# A nanobody interface on a Streptomyces anti-sigma factor antagonist

The target is an anti-sigma factor antagonist from Streptomyces, or possibly one domain of it. Its site is a largely helical surface bordered by loops. All structures and binding effects described here are inferred by computation, not observed.

Target sequence: MLSSPNEDRAVRISTRQERSALVLTVSGDLDIDSVAPLGLALTAAADDDSGPVVVDLSGVGFADSTTVNVLLQGHTALGDRLRLAAPSPFMRRLIDVIGLGSALPVLPTVDDAIDAVLPS

Starting nanobody: QVQLQESGGGLVQAGGSLRLSCAASGRTSSIFGIGWFRQAPGKEREFVATVFLNVGLTVYADFVKGRFTLSRDNAKNMVYLQMNSLKPEDTAVYYCGALALGRGRDPLGLFDYWGQGTQVTVSS

Folding the sequences together gives this model.
């Protein structure tokens, strides 16, 4: 069968524990067809972990309002645990335009997001 | 497919109050956020406040916290911005915008739909 021409933009999500934080690393292009795995990962984090949850946005090349909606639902589930890290220039502008940074901490790097939640 | 109309602007003395309204019509079932923005002469449009309807979260810009309150009437597809303790620097055209579910048309993350604006003028 034909390979998808968008395979390099396919969404990948990995998780790891780093110190007391759960880090969700997201890559690819997020739209209505591809955003569901991020939503599922955030729901799972809310159910299984009481510590901070960091979403690493450094690999996200595209996102739209559906991604905003998924992040908002994650905030509802996680509250103060949720941090966004390392947004691309595209993601930074999206976050700024809609005022999402007023609801969710947005930090320049994953280490900043982990350290802000877990000062040593 | 979504039309937004602002109303409620006008002239008010510093310290006064105004209530802005945003009426949404058309295909409104996909709207999950409605926000207020403002633009003063010579400045870029800036965020004021947004309600994310599906999660019930309201966010405010730092400069308006404590003075402005968003509320909504879902039966009428209306969102209101109550503006109290108005200052001359609040003078601007106020716009409402809507976020809708679906494939985005502008990758810069702008609101998908906008009203035509309502003028608010606060005299000193």
């Amino acid at each position: 069968m034909l390979s998808s021409p968008n395979e390099d933009r396919a969404v990948r999500i990995s998780t790891r524990q780093e110190r007391s934080a759960l880090v969700l690393t997201v890559s690819g292009d997020l739209d209505i067809d591809s955003v569901a795995p991020l939503g599922l990962a955030l729901t799972a984090a809310a159910d299984d972990d009481s510590g901070p949850v960091v979403v690493d946005l450094s690999g996200v090349g595209f996102a739209d309002s559906t991604t905003v909606n998924v992040l908002l639902q994650g905030h509802t589930a996680l509250g103060d645990r949720l941090r966004l890290a390392a947004p691309s220039p595209f993601m930074r502008r999206l976050i700024d335009v809609i005022g999402l940074g007023s609801a969710l901490p947005v930090l320049p790097t994953v280490d900043d997001a982990i350290d802000a939640v877990l000062p040593s | 497919q979504v039309q937004l109309q602002e109303s409620g602007g006008g002239l008010v003395q510093a310290g006064g109050s105004l209530r802005l309204s945003c009426a949404a019509s058309g295909r409104t079932s996909s709207i999950f956020g409605i926000g207020w923005f403002r633009q003063a002469p010579g400045k870029e449009r800036e965020f004021v406040a947004t309600v994310f309807l599906n999660v019930g979260l309201t966010v405010y810009a730092d400069f308006v916290k404590g003075r402005f309150t968003l509320s909504r009437d879902n039966a009428k597809n209306m969102v209101y911005l109550q503006m109290n303790s108005l200052k001359p620097e609040d003078t601007a055209v106020y716009y409402c915008g809507a976020l809708a579910l679906g494939r985005g048309r502008d990758p810069l993350g702008l609101f998908d739909y906008w009203g035509q604006g309502t003028q608010v003028t606060v005299s000193s």

Numbering is sequential along each chain rather than by antibody convention. Initially, the binder's CDR1 rests on target S65 and N69, CDR2 covers target L72, and CDR3 reaches target D31, D33, S65, F90 and I98. Each mutant is built from, and compared with, the best design so far, called the baseline. Replacements always refer to the binder.

## CDR3 and the rim of the site

The first mutant combines N54->S in CDR2 with G102->L and P107->F in CDR3. Binder N54 hydrogen-bonds to target N69, G102 grazes target D64 to T66, and P107 lies against target F90. When introduced together, these replacements are predicted to impair binding. Serine keeps the hydrogen bond, leucine finds no lasting partner, and phenylalanine shifts to target D64 and L94. Losing glycine and proline may distort the loop.

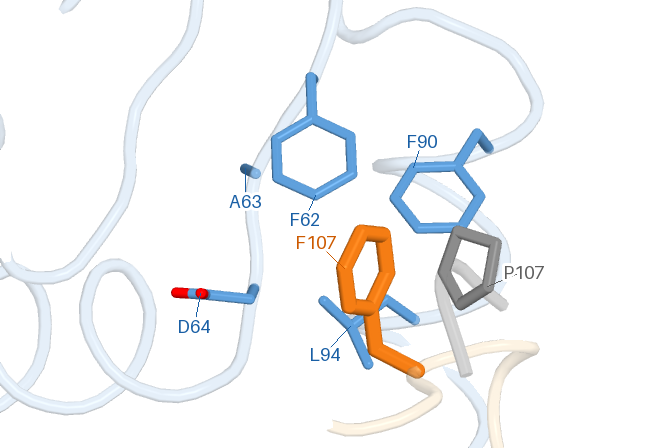
P107->F near target D64, F90 and L94, with the old side chain gray, the new one orange and target residues blue. Each close-up shows one of several predicted models, with close polar atoms joined by dashes; the description keeps to bonds found in a majority of the models.

R103->N and D112->G both remove charges from CDR3. Binder R103 forms salt bridges with target D31 and D33, while D112 has no stable contact. Predicted affinity improves, and this mutant becomes the baseline. Binder N103 bonds to target S65, including backbone to backbone, and the backbone of binder G102 bonds to target T66. A closer main-chain fit may outweigh the lost salt bridges.

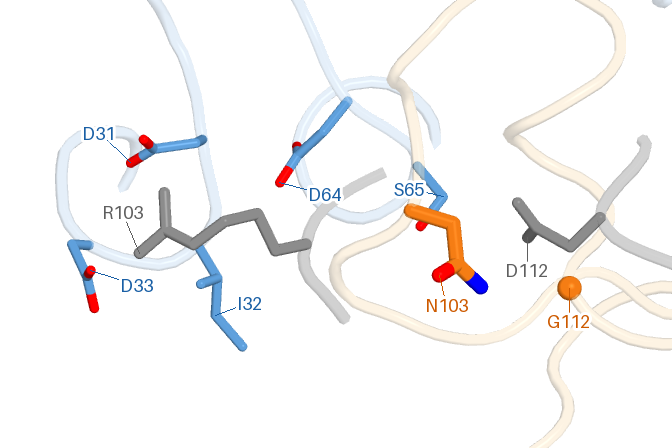
R103->N and D112->G, with target D31, D33 and S65.

G104->I, L110->R and F111->M also fall in CDR3. Binder G104 skims target F62 to D64, L110 rests on target D64, S65, L94 and I98, and F111 meets target I98. Bearing these replacements, the binder is expected to bind less strongly. Isoleucine remains peripheral, arginine lies against target V97, and methionine loses contact. Hydrophobic packing around target L94 and I98 probably suffers.

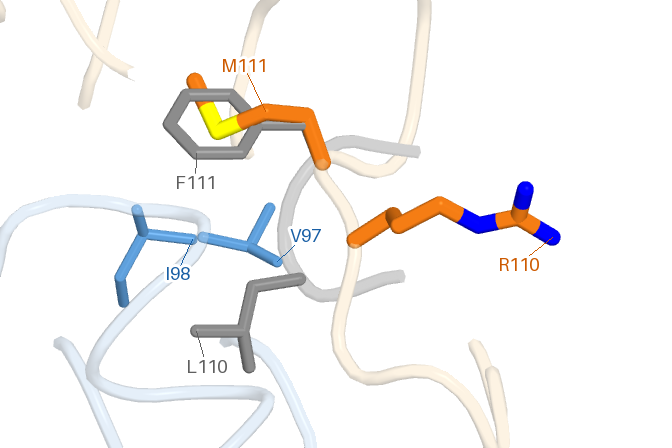
L110->R and F111->M near target V97 and I98, with the old binder laid onto the new pose.

## CDR2 and CDR3 across the helices

T50->M in CDR2 accompanies L101->R and P107->M. Binder T50 brushes target I98, L101 covers target T66 and N69, and P107 now sits on target R93, L94 and V97. The combination is likely a major setback. No reliable pose emerges, so contacts cannot explain it, though both mutants lacking the proline fare poorly.

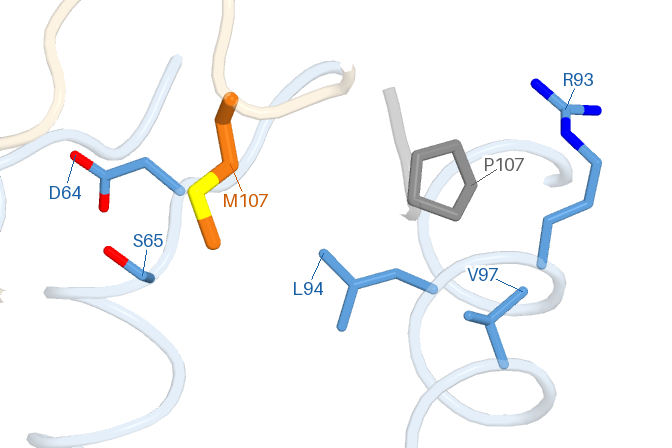
P107->M on the baseline pose, near target R93, L94 and V97.

Under evaluation next are T50->L, F52->L and F111->D. Binder T50 and F111 adjoin target I98, and F52 packs against target L72. The result is predicted to be a far looser binder than the baseline, and its placement is uncertain. Aspartate beside a hydrophobic side chain is a plausible cause, since burying charge is costly.

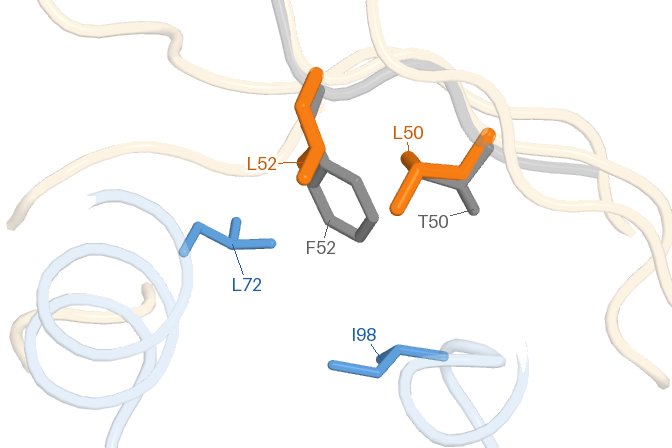
F52->L and T50->L on the baseline pose, near target L72 and I98.

F52->Y, L101->Y and R105->G follow. Binder F52 covers target L72, L101 touches target T66 and N69, and R105 has no persistent partner. The model estimates that these replacements boost binding, and they are carried forward. Binder Y52 stays on target L72, Y101 rests on target N69, and G105 lightly meets target F62 and F90, although binder F111 leaves target I98. The tyrosines preserve packing while glycine may ease the turn, but their contributions cannot be separated.

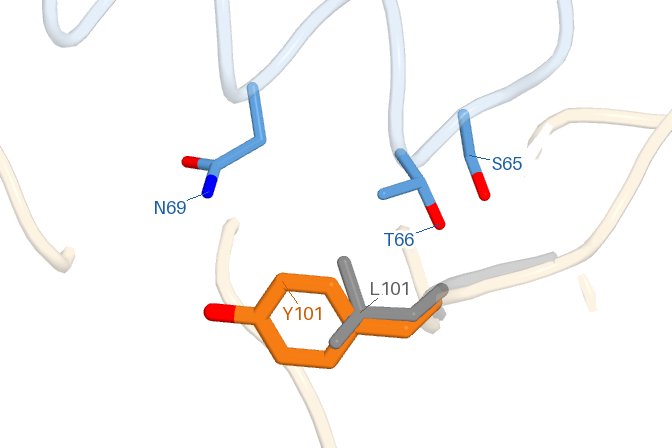
L101->Y beside target S65, T66 and N69.

Y52->R, G105->K and L110->I alter the binder's contacts with target L72, with F62 and F90, and with D64, S65, L94 and I98, respectively. Introduced together, they are predicted to weaken binding, and the baseline stays. The nanobody adopts a different pose: its R52 pairs with target D33 and bonds to the backbone of target I32, I110 moves to target V70, and K105 is unengaged. The new salt bridge apparently cannot replace the original hydrophobic fit.

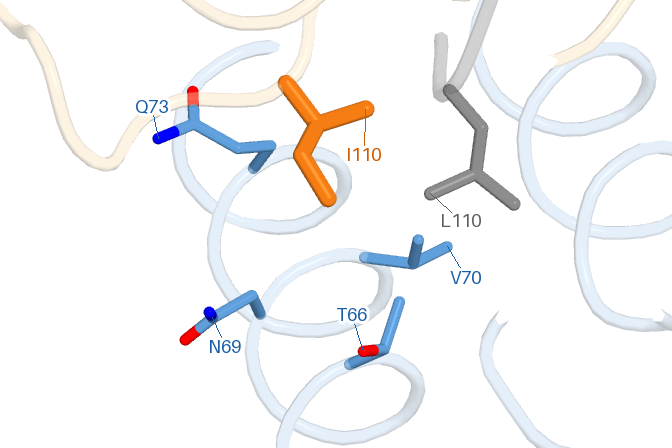
L110->I near target N69, V70 and Q73, with the old binder laid onto the new pose.

V59->M lengthens a CDR2 residue resting on target A103, and G105->R restores arginine near target F62 and F90. Computed affinity is greatly reduced. Methionine reaches target L72, L100 and A103, but arginine, lying against target F62, approaches the like charge of target R9. CDR3 loses its backbone-to-backbone bond with target S65, its bond to T66 and packing on I98. Repulsion and displacement of the loop may outweigh the added contacts.

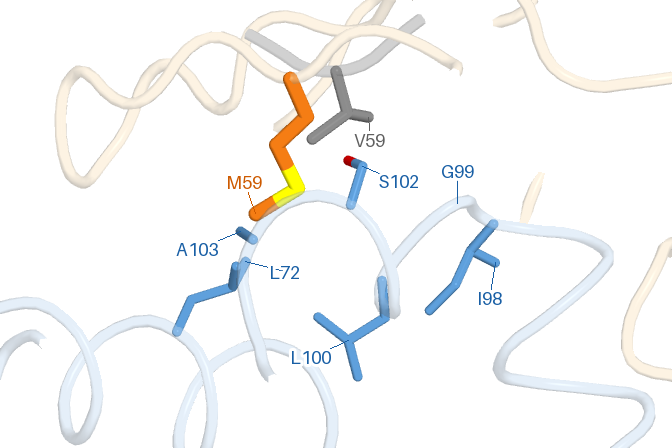
V59->M among target L72, L100 and A103.

## CDR1 and the neighbouring loops

F32->L in CDR1 joins D106->P and L110->V. Binder F32 lies on target S65 and N69, D106 has no regular contact, and L110 spans target D64, S65, L94 and I98. With these replacements, the binder is expected to bind more strongly, making it the new baseline. Leucine keeps the phenylalanine's partners, and valine retains all but target I98. Binder L99 gains target S65 and P107 regains target F90, while N54 and Y101 release target N69. Smaller side chains may seat more closely, and the new proline, still without a partner, may stiffen CDR3.

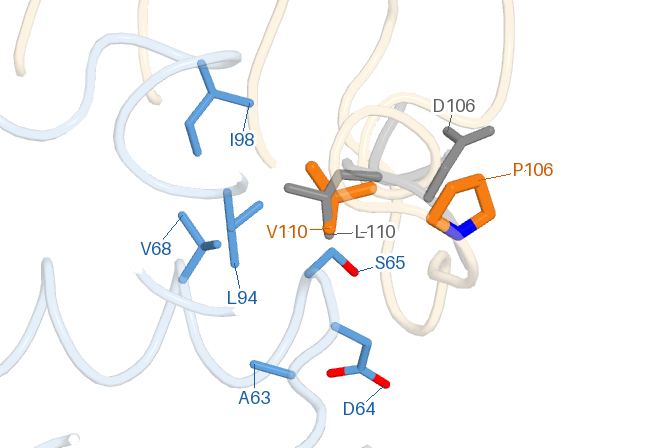
L110->V and D106->P, with target D64, S65, L94 and I98.

L32->N, L57->D and V59->S make hydrophobic positions polar. Binder L32 contacts target S65 and N69, L57 grazes target L72 and A103, and V59 meets target S102 and A103. This is likely a severe setback, and no dependable complex is obtained. Loss of nonpolar surface is a reasonable but unconfirmed explanation.

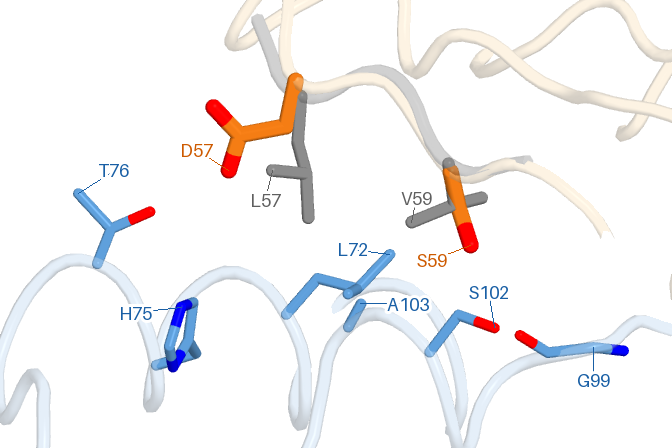
V59->S and L57->D on the baseline pose, near target L72, S102 and A103.

G104->Y and G105->S give side chains to binder glycines that skim target F62, along with D64 and F90, respectively. The mutant is modelled as a much looser binder, with an unresolved pose. The turn may require conformations that glycine adopts most easily, consistent with the earlier replacements at both positions.

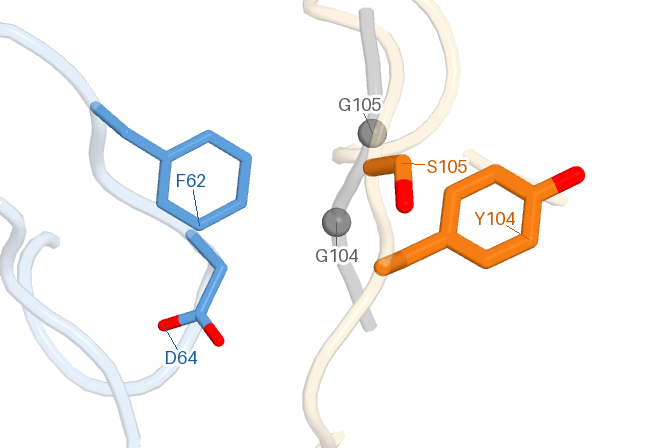
G104->Y and G105->S near target F62 and D64.

L57->F and L108->I affect a slight CDR2 contact with target L72 and A103 and a CDR3 contact with target V97. The model estimates sharply diminished binding and cannot place the nanobody reliably. Both positions remain hydrophobic, so shape may matter, but contacts offer no explanation.

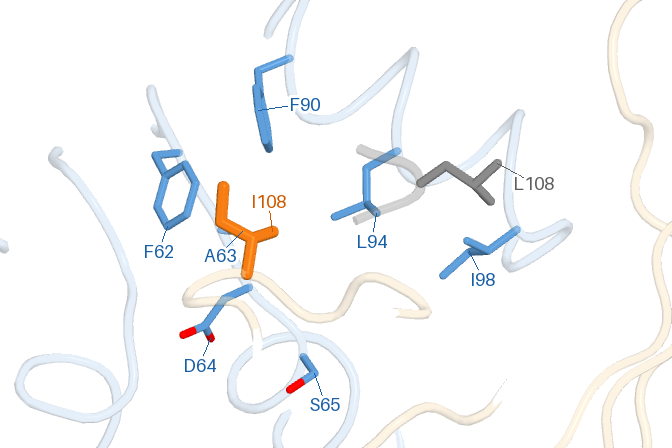
L108->I on the baseline pose, with target F90, L94 and I98.

L32->R and L99->F enlarge binder residues that share target S65 and also touch target N69 and V68, respectively. Their introduction is predicted to impair binding severely, leaving no credible pose. Crowding against this helix is one possible cause.

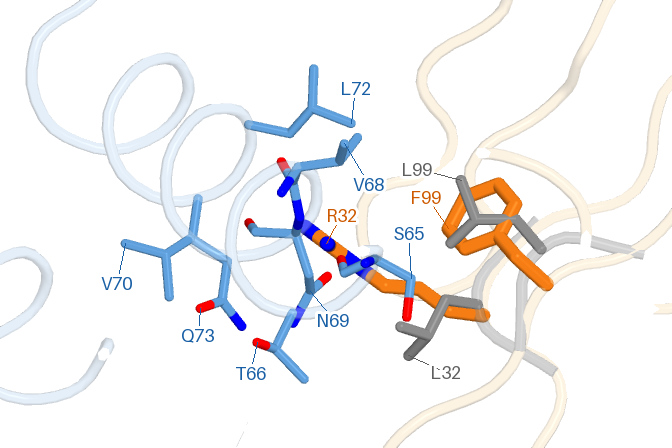
L32->R and L99->F on the baseline pose, near target S65, V68 and N69.

## CDR3 around target S65 and V97

Y101->L and N103->R restore starting residues. Binder Y101 currently touches target I32 and T66, and N103 bonds to target S65. Predicted affinity is essentially unchanged, so the baseline is kept. Leucine holds only target T66, and binder L32 leaves target S65. Arginine preserves the bonds to target S65, suggesting that the main chain matters most at this position.

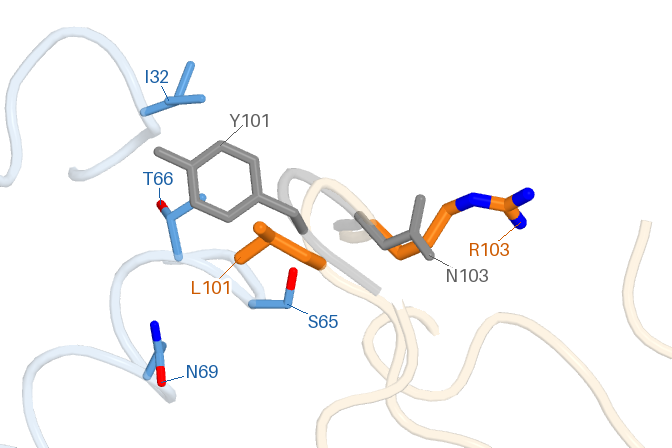
N103->R and Y101->L near target I32, S65 and T66.

Y101->L is next combined with L108->F and F111->K. Binder Y101 meets target I32 and T66, L108 meets target V97, and F111 is back against target I98. This mutant is expected to bind far less strongly and has no trustworthy pose. Because Y101->L was tolerated in the preceding mutant, suspicion falls on the added bulk and the charge near the hydrophobic patch.

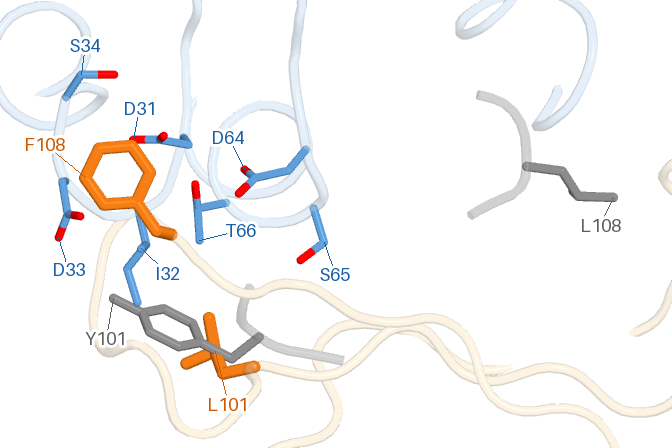
L108->F and Y101->L on the baseline pose, with target I32, S65 and T66.

L32->Y and L57->P change a binder residue on target S65 and N69 and another at the edge of target L72 and A103. The pair is likely a large setback, and no convincing arrangement is found. Proline could distort CDR2, or tyrosine could crowd the helix, though the similar phenylalanine fitted in earlier designs.

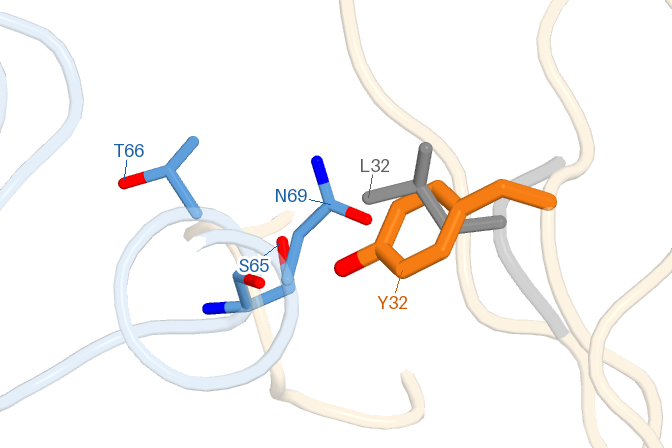
L32->Y on the baseline pose, near target S65, T66 and N69.

N103->R is also tested with F111->W. Binder N103 bonds to target S65, and F111 rests on target I98. The result is predicted to be a tighter binder, and it replaces the baseline. Arginine keeps the bonds to target S65, while tryptophan donates a hydrogen bond to the backbone of target V97. Binder Y52 now bonds to the backbone of target I98, L57 reaches target H75, and V59 shifts to target G99. The indole NH, which phenylalanine lacks, plausibly explains the gain, although F111->W is never tested alone.

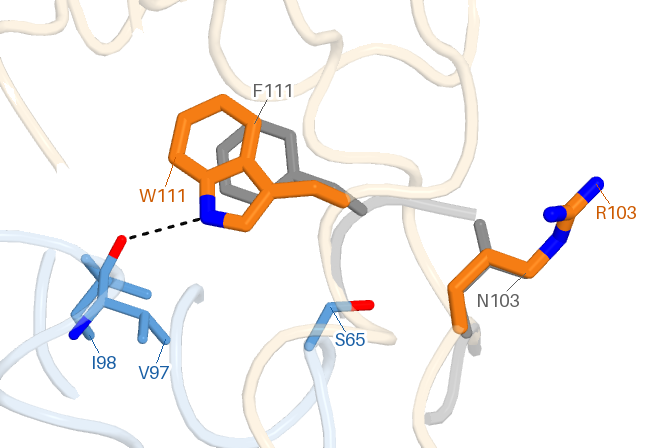
N103->R and F111->W near target S65, V97 and I98.

## The interface as a whole

This last mutant is the best overall, with a confidently modelled interface and much stronger predicted binding than the start. It carries F32->L, F52->Y, L101->Y, R105->G, D106->P, L110->V, F111->W and D112->G.

Final sequence: QVQLQESGGGLVQAGGSLRLSCAASGRTSSILGIGWFRQAPGKEREFVATVYLNVGLTVYADFVKGRFTLSRDNAKNMVYLQMNSLKPEDTAVYYCGALAYGRGGPPLGVWGYWGQGTQVTVSS

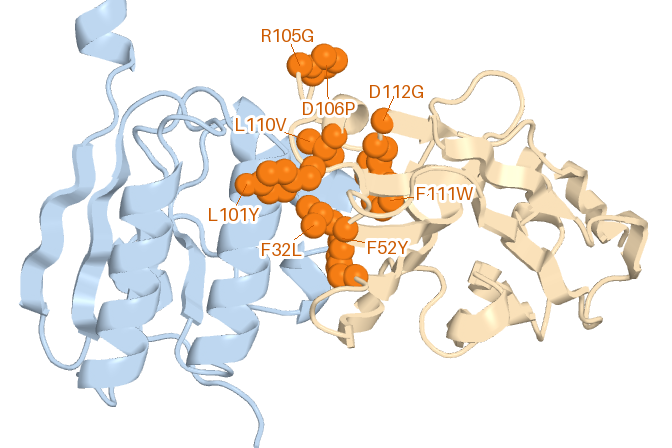
The final complex, with the target pale blue, the binder pale orange and side chains that differ from the start as orange spheres.

The predictions favor a binder that hydrogen-bonds to target S65 through the backbone of its residues 100, 102 and 103, with asparagine or arginine acceptable at 103. Target T66 and N69 suit leucine or tyrosine at binder 101, with binder L32 and the polar N54 also engaging N69. Target L72 and H75 take nonpolar packing from binder Y52, V55 and L57. The patch of target F90, L94, V97 and I98 suits binder F47, P107, L108 and a compact V110, while binder Y52 and W111 pair aromatic rings with donors for the backbone of target I98 and V97.

The predictions also favor glycine at binder 104 and 105. They discourage charge at binder 110 and 111, polar replacements at 32, 57 and 59, and trading hydrophobic packing for a salt bridge to target D33. Since every mutant combines replacements, these preferences remain inferences rather than isolated effects.